Biochemist: The target is the bacterial toxin RelG: MVLYKILWKKSAEKDLKNIPHKLINRIIEVIDSLSKNPLPPRVRKITGSVNLYRLRIGDYRIIYEVNSNIKNVMIIYIRNRKDVYK

The starting antibody Fv, numbered sequentially along its heavy (H:) and light (L:) chains, is: VH: QVQLVESGGGVVRPGRSLRLSCAASGFTLSDYAMNWVRQAPGKGLEWVAYIAADPDVTYYRDSVKGRFTISRDDSKNTLYLQMNSLRTEDTAVYYCARQDSGFNPSGQYLKILGVWGLGTTVTVSS VL: DIVMTQSPLSLSVTPGEPASISCRSSQSLLYILGLNYLDWYLQKPGHSPQLLIYLVSNRGSGVPDRFSGSGSGTEYTLKISRVEAEDVGVYYCMQTLTLRLTFGQGTKLEIK

Modelled complex:
């Protein structure tokens, strides 16, 4: 069994502080599970990207990058759908 | 006044089933992730199972996966561990523990087992 | 799973003397927000475990200041500056980096 290392952008760490108490632990649990399976059944690949993926948890979106060659997952940001800037 | 009390332990033969209960008082069980932790006689602590506050997420140690089921009944404020196909190596005192997770006032994200039950003894022997 | 290794597994201490317990993890426990996810628990004889130290060095509620923790990465230490009779029991380190929690083997502290 090969486990992926979970890494975080600083902005993603800051995003944690804005997540409701009841949801934060669920989000952390899902992210931790990516070490065993970085591409769970409900994941969506970001259109036009090589290795960016999106998971939905409630109204929040987890955007992350998978590098299968070095077995890394990088958490890019975690934000409410309505708070995403263009 | 926060308390956890386990019950349902007993002596059973290998292959049988038991259901452990963990009654919570002084807090709403469904607001917290919960764990079962066991301790074989004369041995150390061993994590068994996890259920998130949002109940769709559960995890098990490999040696019990497929045999044990963690669940809860919010109307009774009670956590359960259904133990099927019991083996002699499952003999232990079983504790339920409340996971206190989140940000403290200092901005640290913590995950601790802040509240432990009294334990209930399960003995599996022929 | 992350393997936690404690040393020593047993120690016998004269009252009033210091005690030190080591915990080593099979991988770094450094994670989000620059924190090391290592806690210490004490199980007194006949009792359930209780939180002693969280996030390496923070004392739990009601824990005397003679208990201190230090370390980072893969190596951690619990110290008792002056052991008292009430400190007898088994001390466990536990990692909370992952949802699949793992404990050290335990260190039994006895009074000489």
């Amino acid at each position: 069994m090969v486990l992926y290392k979970i890494l975080w952008k600083k902005s993603a760490e800051k995003d944690l502080k804005n997540i409701p108490h009841k949801l934060i632990n669920r989000i952390i649990e899902v992210i931790d599970s990516l070490s065993k399976n970085p591409l769970p059944p409900r994941v969506r690949k970001i259109t036009g990207s090589v290795n960016l993926y999106r998971l939905r948890i409630g109204d929040y979106r987890i955007i992350y990058e998978v590098n299968s060659n070095i077995k890394n997952v990088m958490i890019i940001y975690i934000r409410n759908r309505k708070d995403v800037y263009k | 006044q926060v308390q956890l009390v386990e019950s349902g332990g007993g002596v059973v033969r290998p292959g049988r089933s038991l259901r452990l209960s963990c009654a919570a008082s002084g807090f709403t069980l469904s607001d917290y992730a919960m764990n079962w932790v066991r301790q074989a006689p004369g041995k150390g602590l061993e994590w068994v199972a996890y259920i998130a506050a949002d109940p769709d997420v559960t995890y098990y140690r490999d040696s019990v996966k497929g045999r044990f089921t963690i669940s809860r009944d919010d109307s009774k404020n009670t956590l359960y561990l259904q133990m099927n196909s019991l083996r002699t190596e499952d003999t232990a005192v079983y504790y339920c523990a409340r996971q206190d997770s989140g940000f403290n006032p200092s901005g640290q994200y913590l995950k601790i087992l802040g509240v432990w039950g009294l334990g209930t003894t399960v003995t599996v022997s022929s | 799973d992350i393997v936690m290794t404690q040393s020593p597994l047993s120690l016998s201490v004269t009252p009033g003397e210091p005690a030190s317990i080591s915990c080593r993890s099979s991988q770094s426990l450094l994670y989000i927000l620059g924190l090391n996810y290592l806690d210490w628990y004490l199980q007194k004889p006949g009792h359930s475990p209780q939180l002693l130290i969280y996030l390496v060095s923070n004392r739990g509620s009601g824990v005397p200041d003679r208990f201190s923790g230090s370390g980072s990465g893969t190596e951690y230490t619990l110290k008792i500056s002056r052991v008292e009779a009430e400190d007898v029991g088994v001390y466990y380190c536990m990692q909370t980096l992952t949802l699949r929690l793992t404990f050290g083997q335990g260190t039994k502290l006895e009074i000489k």

Structural biologist: Every structure and binding effect here is a model prediction, not an experimental finding.

Biochemist: What happens with Y to F at position L:31, in CDR-L1?

Structural biologist: Predicted affinity falls sharply. The tyrosine rests against target W8 and hydrogen-bonds to W8 and D32. Phenylalanine keeps the ring but lacks the hydroxyl, and the mutant cannot be placed reliably on the toxin, which suggests those bonds matter.

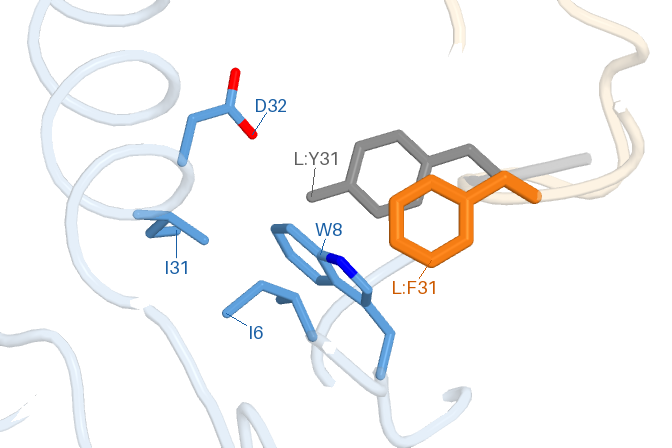
Y to F at position L:31, with the old side chain gray, the new one orange, and target I6, W8, I31 and D32 blue. Here and below, any dashes link polar atoms that lie close in one sampled model; the discussion ignores those that don't recur across predictions.

Biochemist: And Y to P at position L:31?

Structural biologist: This is also a far poorer predicted binder, with no trustworthy binding mode. Proline offers neither hydroxyl nor aromatic ring, and may also distort the loop.

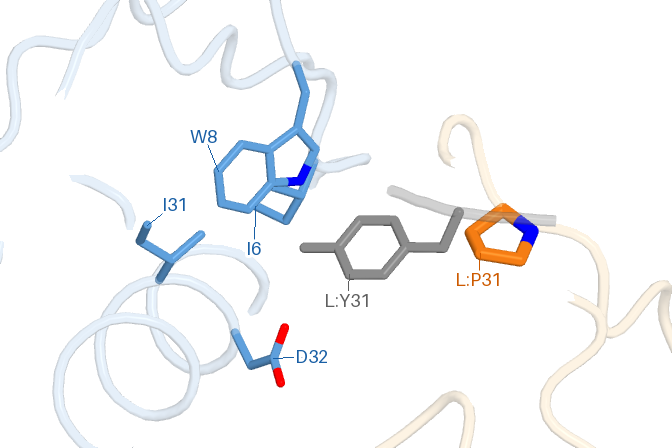
Y to P at position L:31, with target I6, W8, I31 and D32.

Biochemist: What about P to V at position H:55, in CDR-H2?

Structural biologist: Computed binding goes up, and this becomes the working design. Neither residue touches the target consistently, and H:D54 loses its salt bridge to target R26, so the contacts don't explain the gain. Perhaps removing proline lets the loop relax.

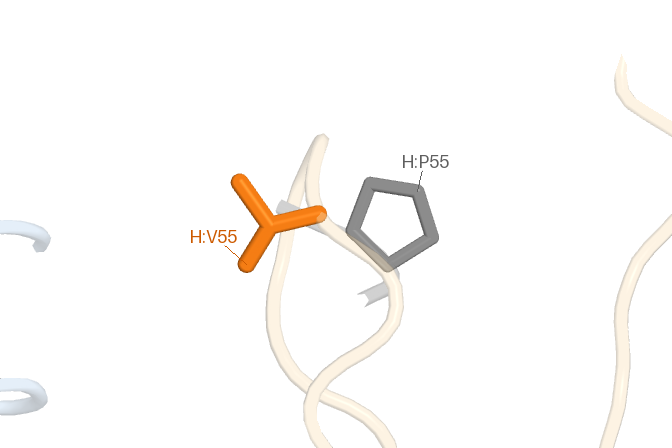
P to V at position H:55, with the old binder overlaid on the new pose and no target residue near enough to draw.

Biochemist: How does I to L at position L:32 fare?

Structural biologist: Predicted affinity is essentially unchanged, so isoleucine stays. Leucine keeps the contact with target W8 and also reaches L16 and I28, but the wider hydrophobic contact brings no evident benefit.

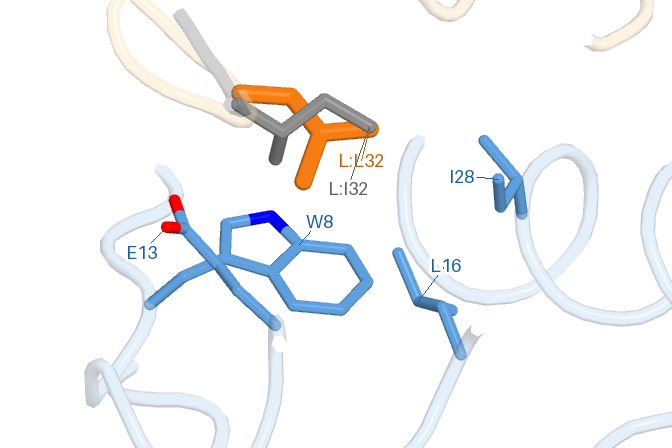
I to L at position L:32, with target W8, E13, L16 and I28.

Biochemist: And R to L at position L:100, in CDR-L3?

Structural biologist: Computed binding holds about level. Arginine has no lasting partner, whereas leucine lies against target residue L3. The working design stays as it is.

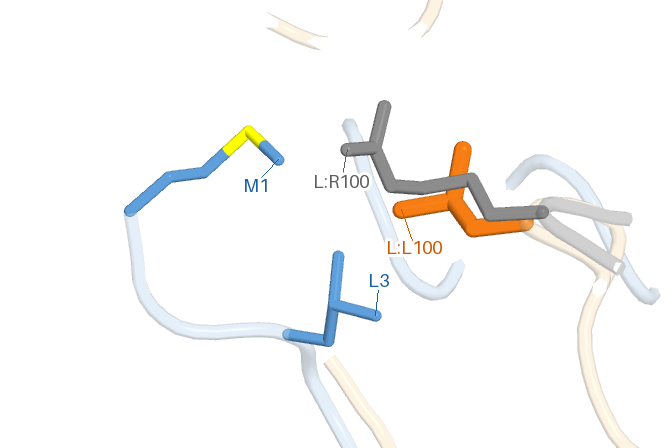
R to L at position L:100, with target M1 and L3.

Biochemist: What if A to K at position H:52 comes with F to L at position H:103?

Structural biologist: The mutant is predicted to bind far worse and has no dependable placement. In the working design, H:A52 sits against target E29, and H:F103, in CDR-H3, against target H21 and I24. Lysine may be too long, or the ring may be missed; the pair doesn't tell us which.

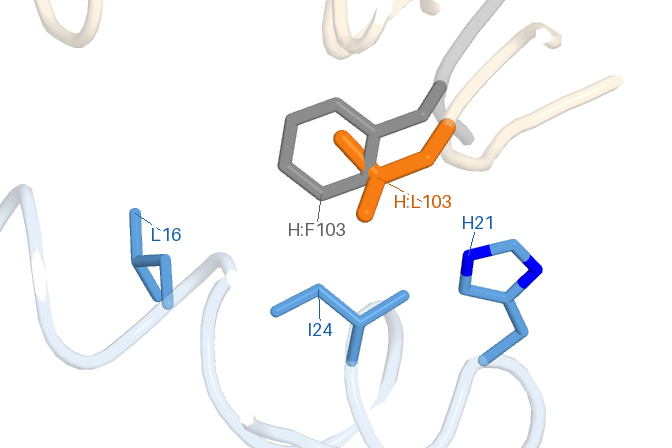
F to L at position H:103, with target L16, H21 and I24.

Biochemist: How about K to Y at position H:111 with Y to M at position L:31?

Structural biologist: Computed binding goes down steeply, leaving the complex uncertain. Both original residues hold target D32, H:K111 by a salt bridge and L:Y31 by a hydrogen bond. Losing the lysine's charge and that tyrosine together probably undoes this anchor.

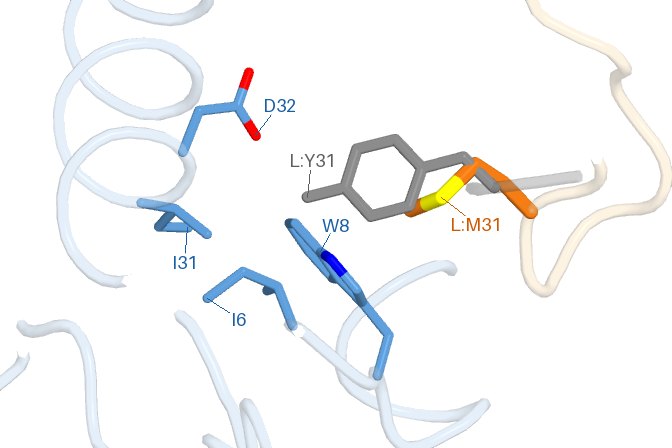
Y to M at position L:31, overlaid on the earlier design's pose, with target I6, W8, I31 and D32.

Biochemist: And A to S at position H:52 with S to E at position H:106?

Structural biologist: That is a poorer predicted binder. Serine only grazes target E29, where alanine fits against it, and position H:106 has no stable contact before or after. Looser packing or the added charge could be responsible.

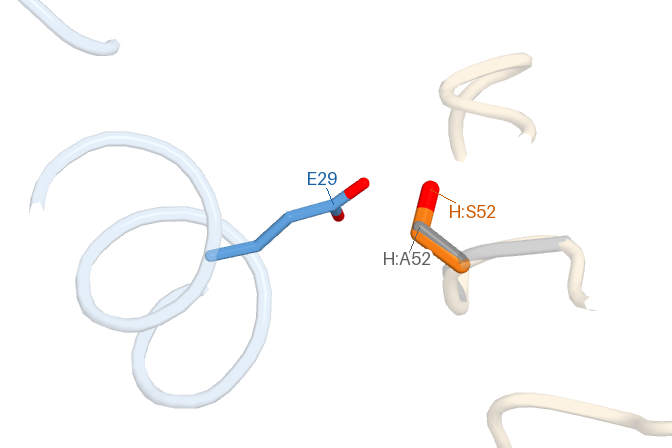
A to S at position H:52, with target E29 and the old binder overlaid on the new pose.

Biochemist: What does L to K at position L:33 do?

Structural biologist: Predicted affinity falls a long way. Leucine's backbone hydrogen-bonds to target E13, and a lysine near that glutamate might look attractive. Yet no credible complex emerges, so the cause is unclear.

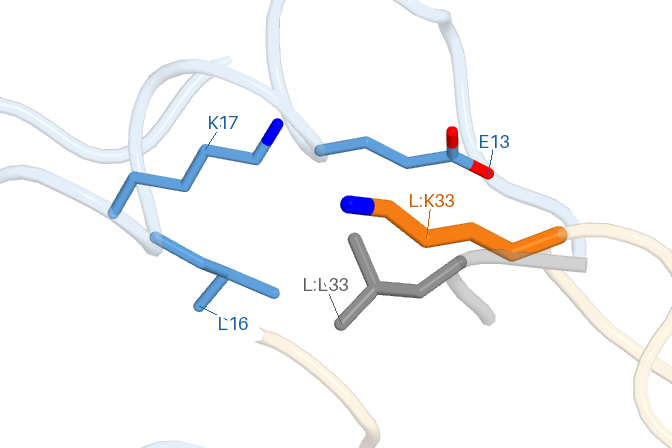
L to K at position L:33, with target E13, L16 and K17.

Biochemist: In CDR-H3, what about Y to N at position H:109 plus K to R at position H:111?

Structural biologist: The pair is predicted to bind much worse, with no settled orientation. The tyrosine hydrogen-bonds to target N25 and leans on I28, which asparagine may be too short to do. Arginine keeps the charge that pairs with target D32 but alters its geometry. Either swap could be at fault.

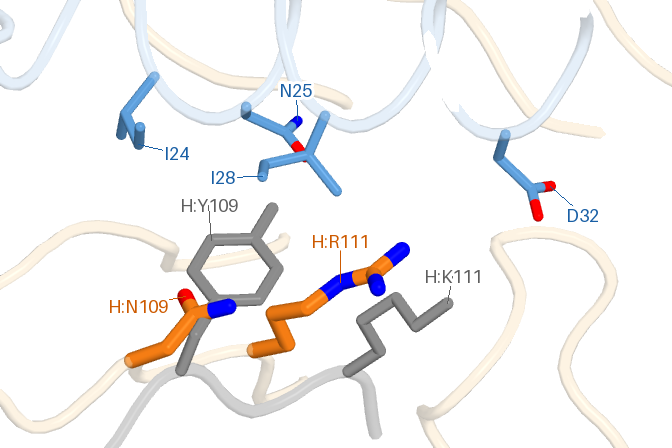
Y to N at position H:109 and K to R at position H:111, with target I24, N25, I28 and D32.

Biochemist: And G to L at position H:102, in the same loop?

Structural biologist: Computed binding goes down heavily. Glycine just brushes target N25, and the mutant's position on the toxin is unresolved. There may be no room for leucine, or the loop may need glycine's flexibility.

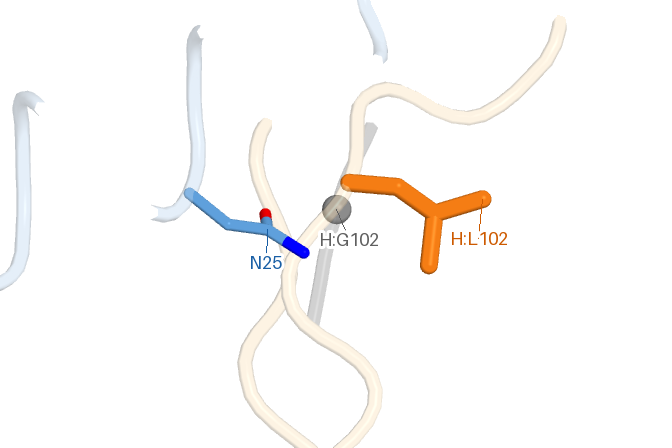
G to L at position H:102, with target N25.

Biochemist: What about L to P at position L:99 together with R to L at position L:100?

Structural biologist: Predicted affinity rises greatly, and both swaps enter the working design. L:L99 contacts target D32 and S33, whereas proline only skims D32. L:L100 again meets target residue L3. Elsewhere, H:Y109 reaches target I24 and H:D62 hydrogen-bonds to the backbone of target M1, though H:D54 comes near the like-charged target E29. Since the L:100 swap alone is neutral, proline probably helps, by itself or with the leucine, perhaps by shaping CDR-L3.

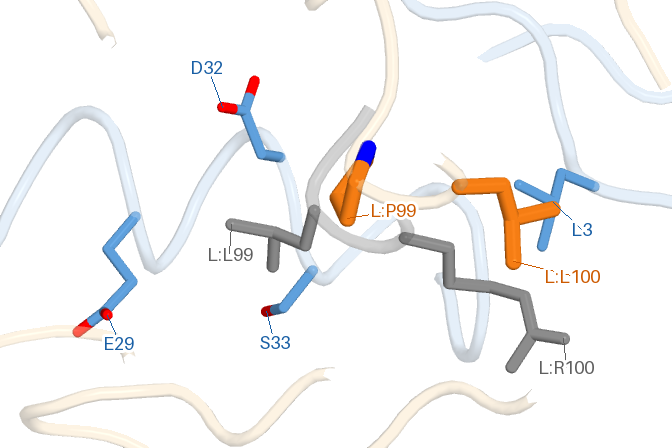
L to P at position L:99 and R to L at position L:100, with target L3, E29, D32 and S33.

Biochemist: How does Y to W at position H:109 compare?

Structural biologist: It is predicted to bind worse. Tryptophan still covers target I24, N25 and I28, but the hydrogen bond to N25 disappears, as do those from H:S101 to N25 and H:D62 to M1. A large ring alone seems insufficient.

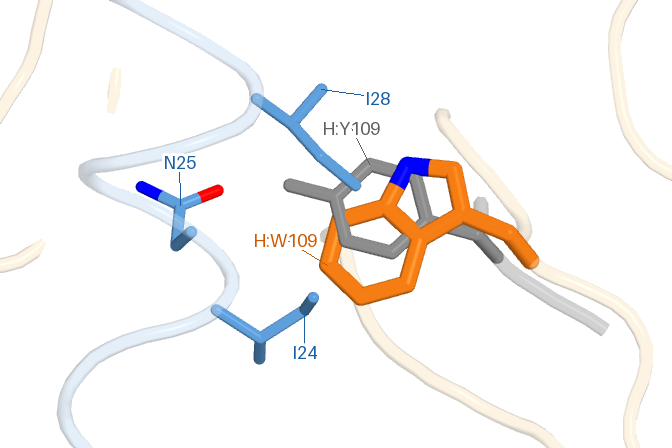
Y to W at position H:109, with target I24, N25 and I28.

Biochemist: And Y to N at position H:50 with Y to T at position H:109?

Structural biologist: That makes a much poorer predicted binder. Threonine retains only target I28, giving up I24 and N25. Position H:50 loses its faint touch on target E29, and neighboring CDR-H2 contacts rearrange, costing H:A53 its backbone bond to E29. Both swaps may contribute.

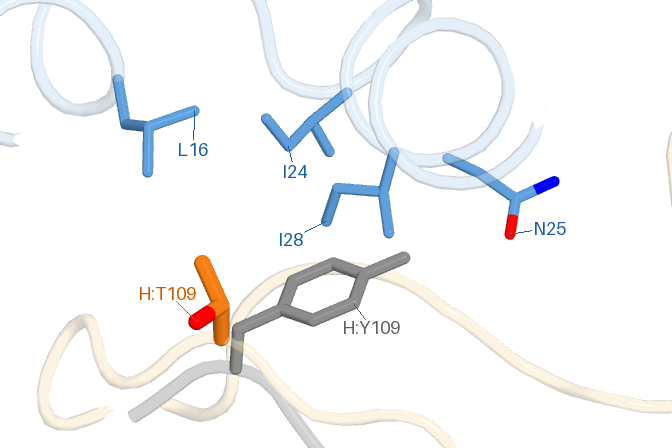
Y to T at position H:109, with target L16, I24, N25 and I28.

Biochemist: What does L to K at position L:33 do in this working design?

Structural biologist: Again, computed binding goes down sharply. Lysine keeps the backbone bond and packing with target E13 but forms no salt bridge, and leucine's contact with target L16 is gone. H:Y109 also loses some packing. The site appears to prefer a hydrophobic side chain.

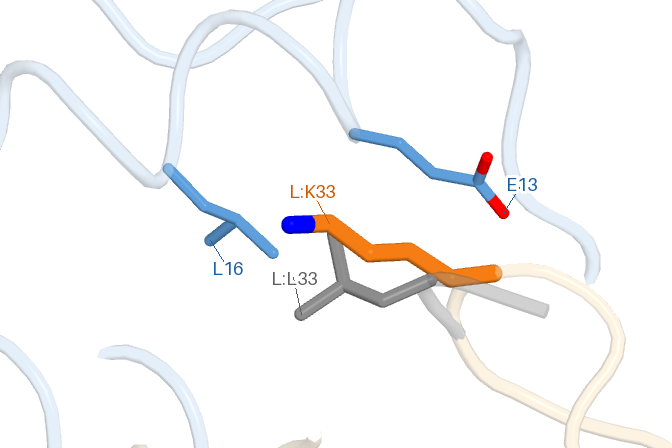
L to K at position L:33, with target E13 and L16.

Biochemist: And A to H at position H:33, in CDR-H1?

Structural biologist: Predicted affinity falls steeply. Histidine presses on target E29, which alanine hardly reaches, while the backbone bonds from H:A53 to E29 and H:T58 to target K36 vanish. Its bulk may displace CDR-H2.

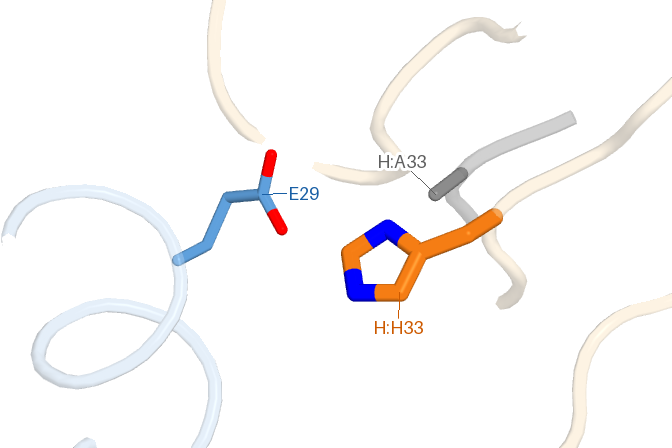
A to H at position H:33, with target E29.

Biochemist: What about D to Y at position H:54, in CDR-H2?

Structural biologist: This is a better predicted binder and becomes the working design. Tyrosine keeps the contact with target R26 and the backbone bond to E29, and adds packing against N25 and E29. H:V55 gains a backbone bond to E29, though some contacts elsewhere are lost. Relieving charge repulsion while covering more of the helix plausibly explains the gain.

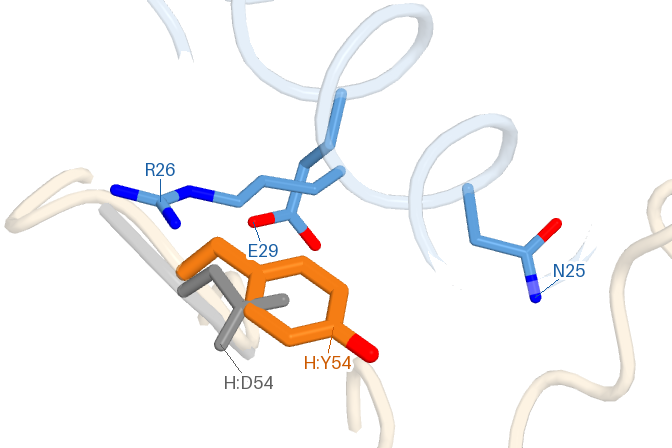
D to Y at position H:54, with target N25, R26 and E29.

Biochemist: Which design comes out best overall?

Structural biologist: This working design, predicted to bind far better than the start: VH: QVQLVESGGGVVRPGRSLRLSCAASGFTLSDYAMNWVRQAPGKGLEWVAYIAAYVDVTYYRDSVKGRFTISRDDSKNTLYLQMNSLRTEDTAVYYCARQDSGFNPSGQYLKILGVWGLGTTVTVSS VL: DIVMTQSPLSLSVTPGEPASISCRSSQSLLYILGLNYLDWYLQKPGHSPQLLIYLVSNRGSGVPDRFSGSGSGTEYTLKISRVEAEDVGVYYCMQTLTPLLTFGQGTKLEIK

It carries D to Y at position H:54, P to V at position H:55, L to P at position L:99 and R to L at position L:100.

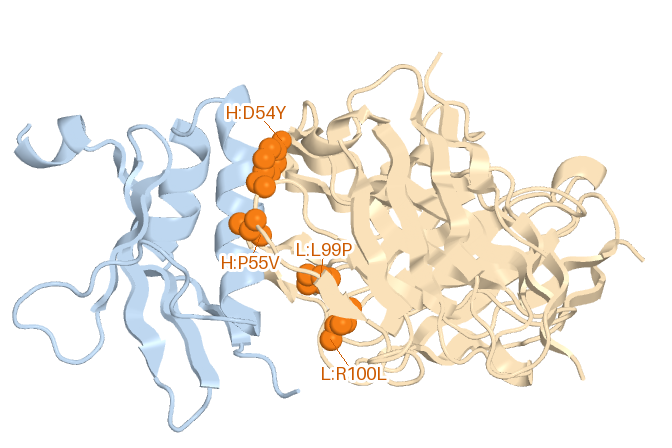
The whole final complex, with the target pale blue, the binder pale orange and side chains that differ from the start as orange spheres.

Biochemist: So what does RelG want from a binder?

Structural biologist: The predictions favor tyrosines that both pack and hydrogen-bond: L:Y31 at target W8 and D32, and H:Y109 along I24, N25 and I28. They favor hydrophobic L:L33 beside target L16, uncharged H:Y54 and H:V55 near E29, and L:P99 paired with L:L100. H:K111 at target D32, H:F103 at I24 and small H:A52 at E29 look worth keeping, though none is changed alone. They argue against bulk at H:33 or H:102, lysine at L:33, and replacing L:Y31 or H:Y109, even with another aromatic residue.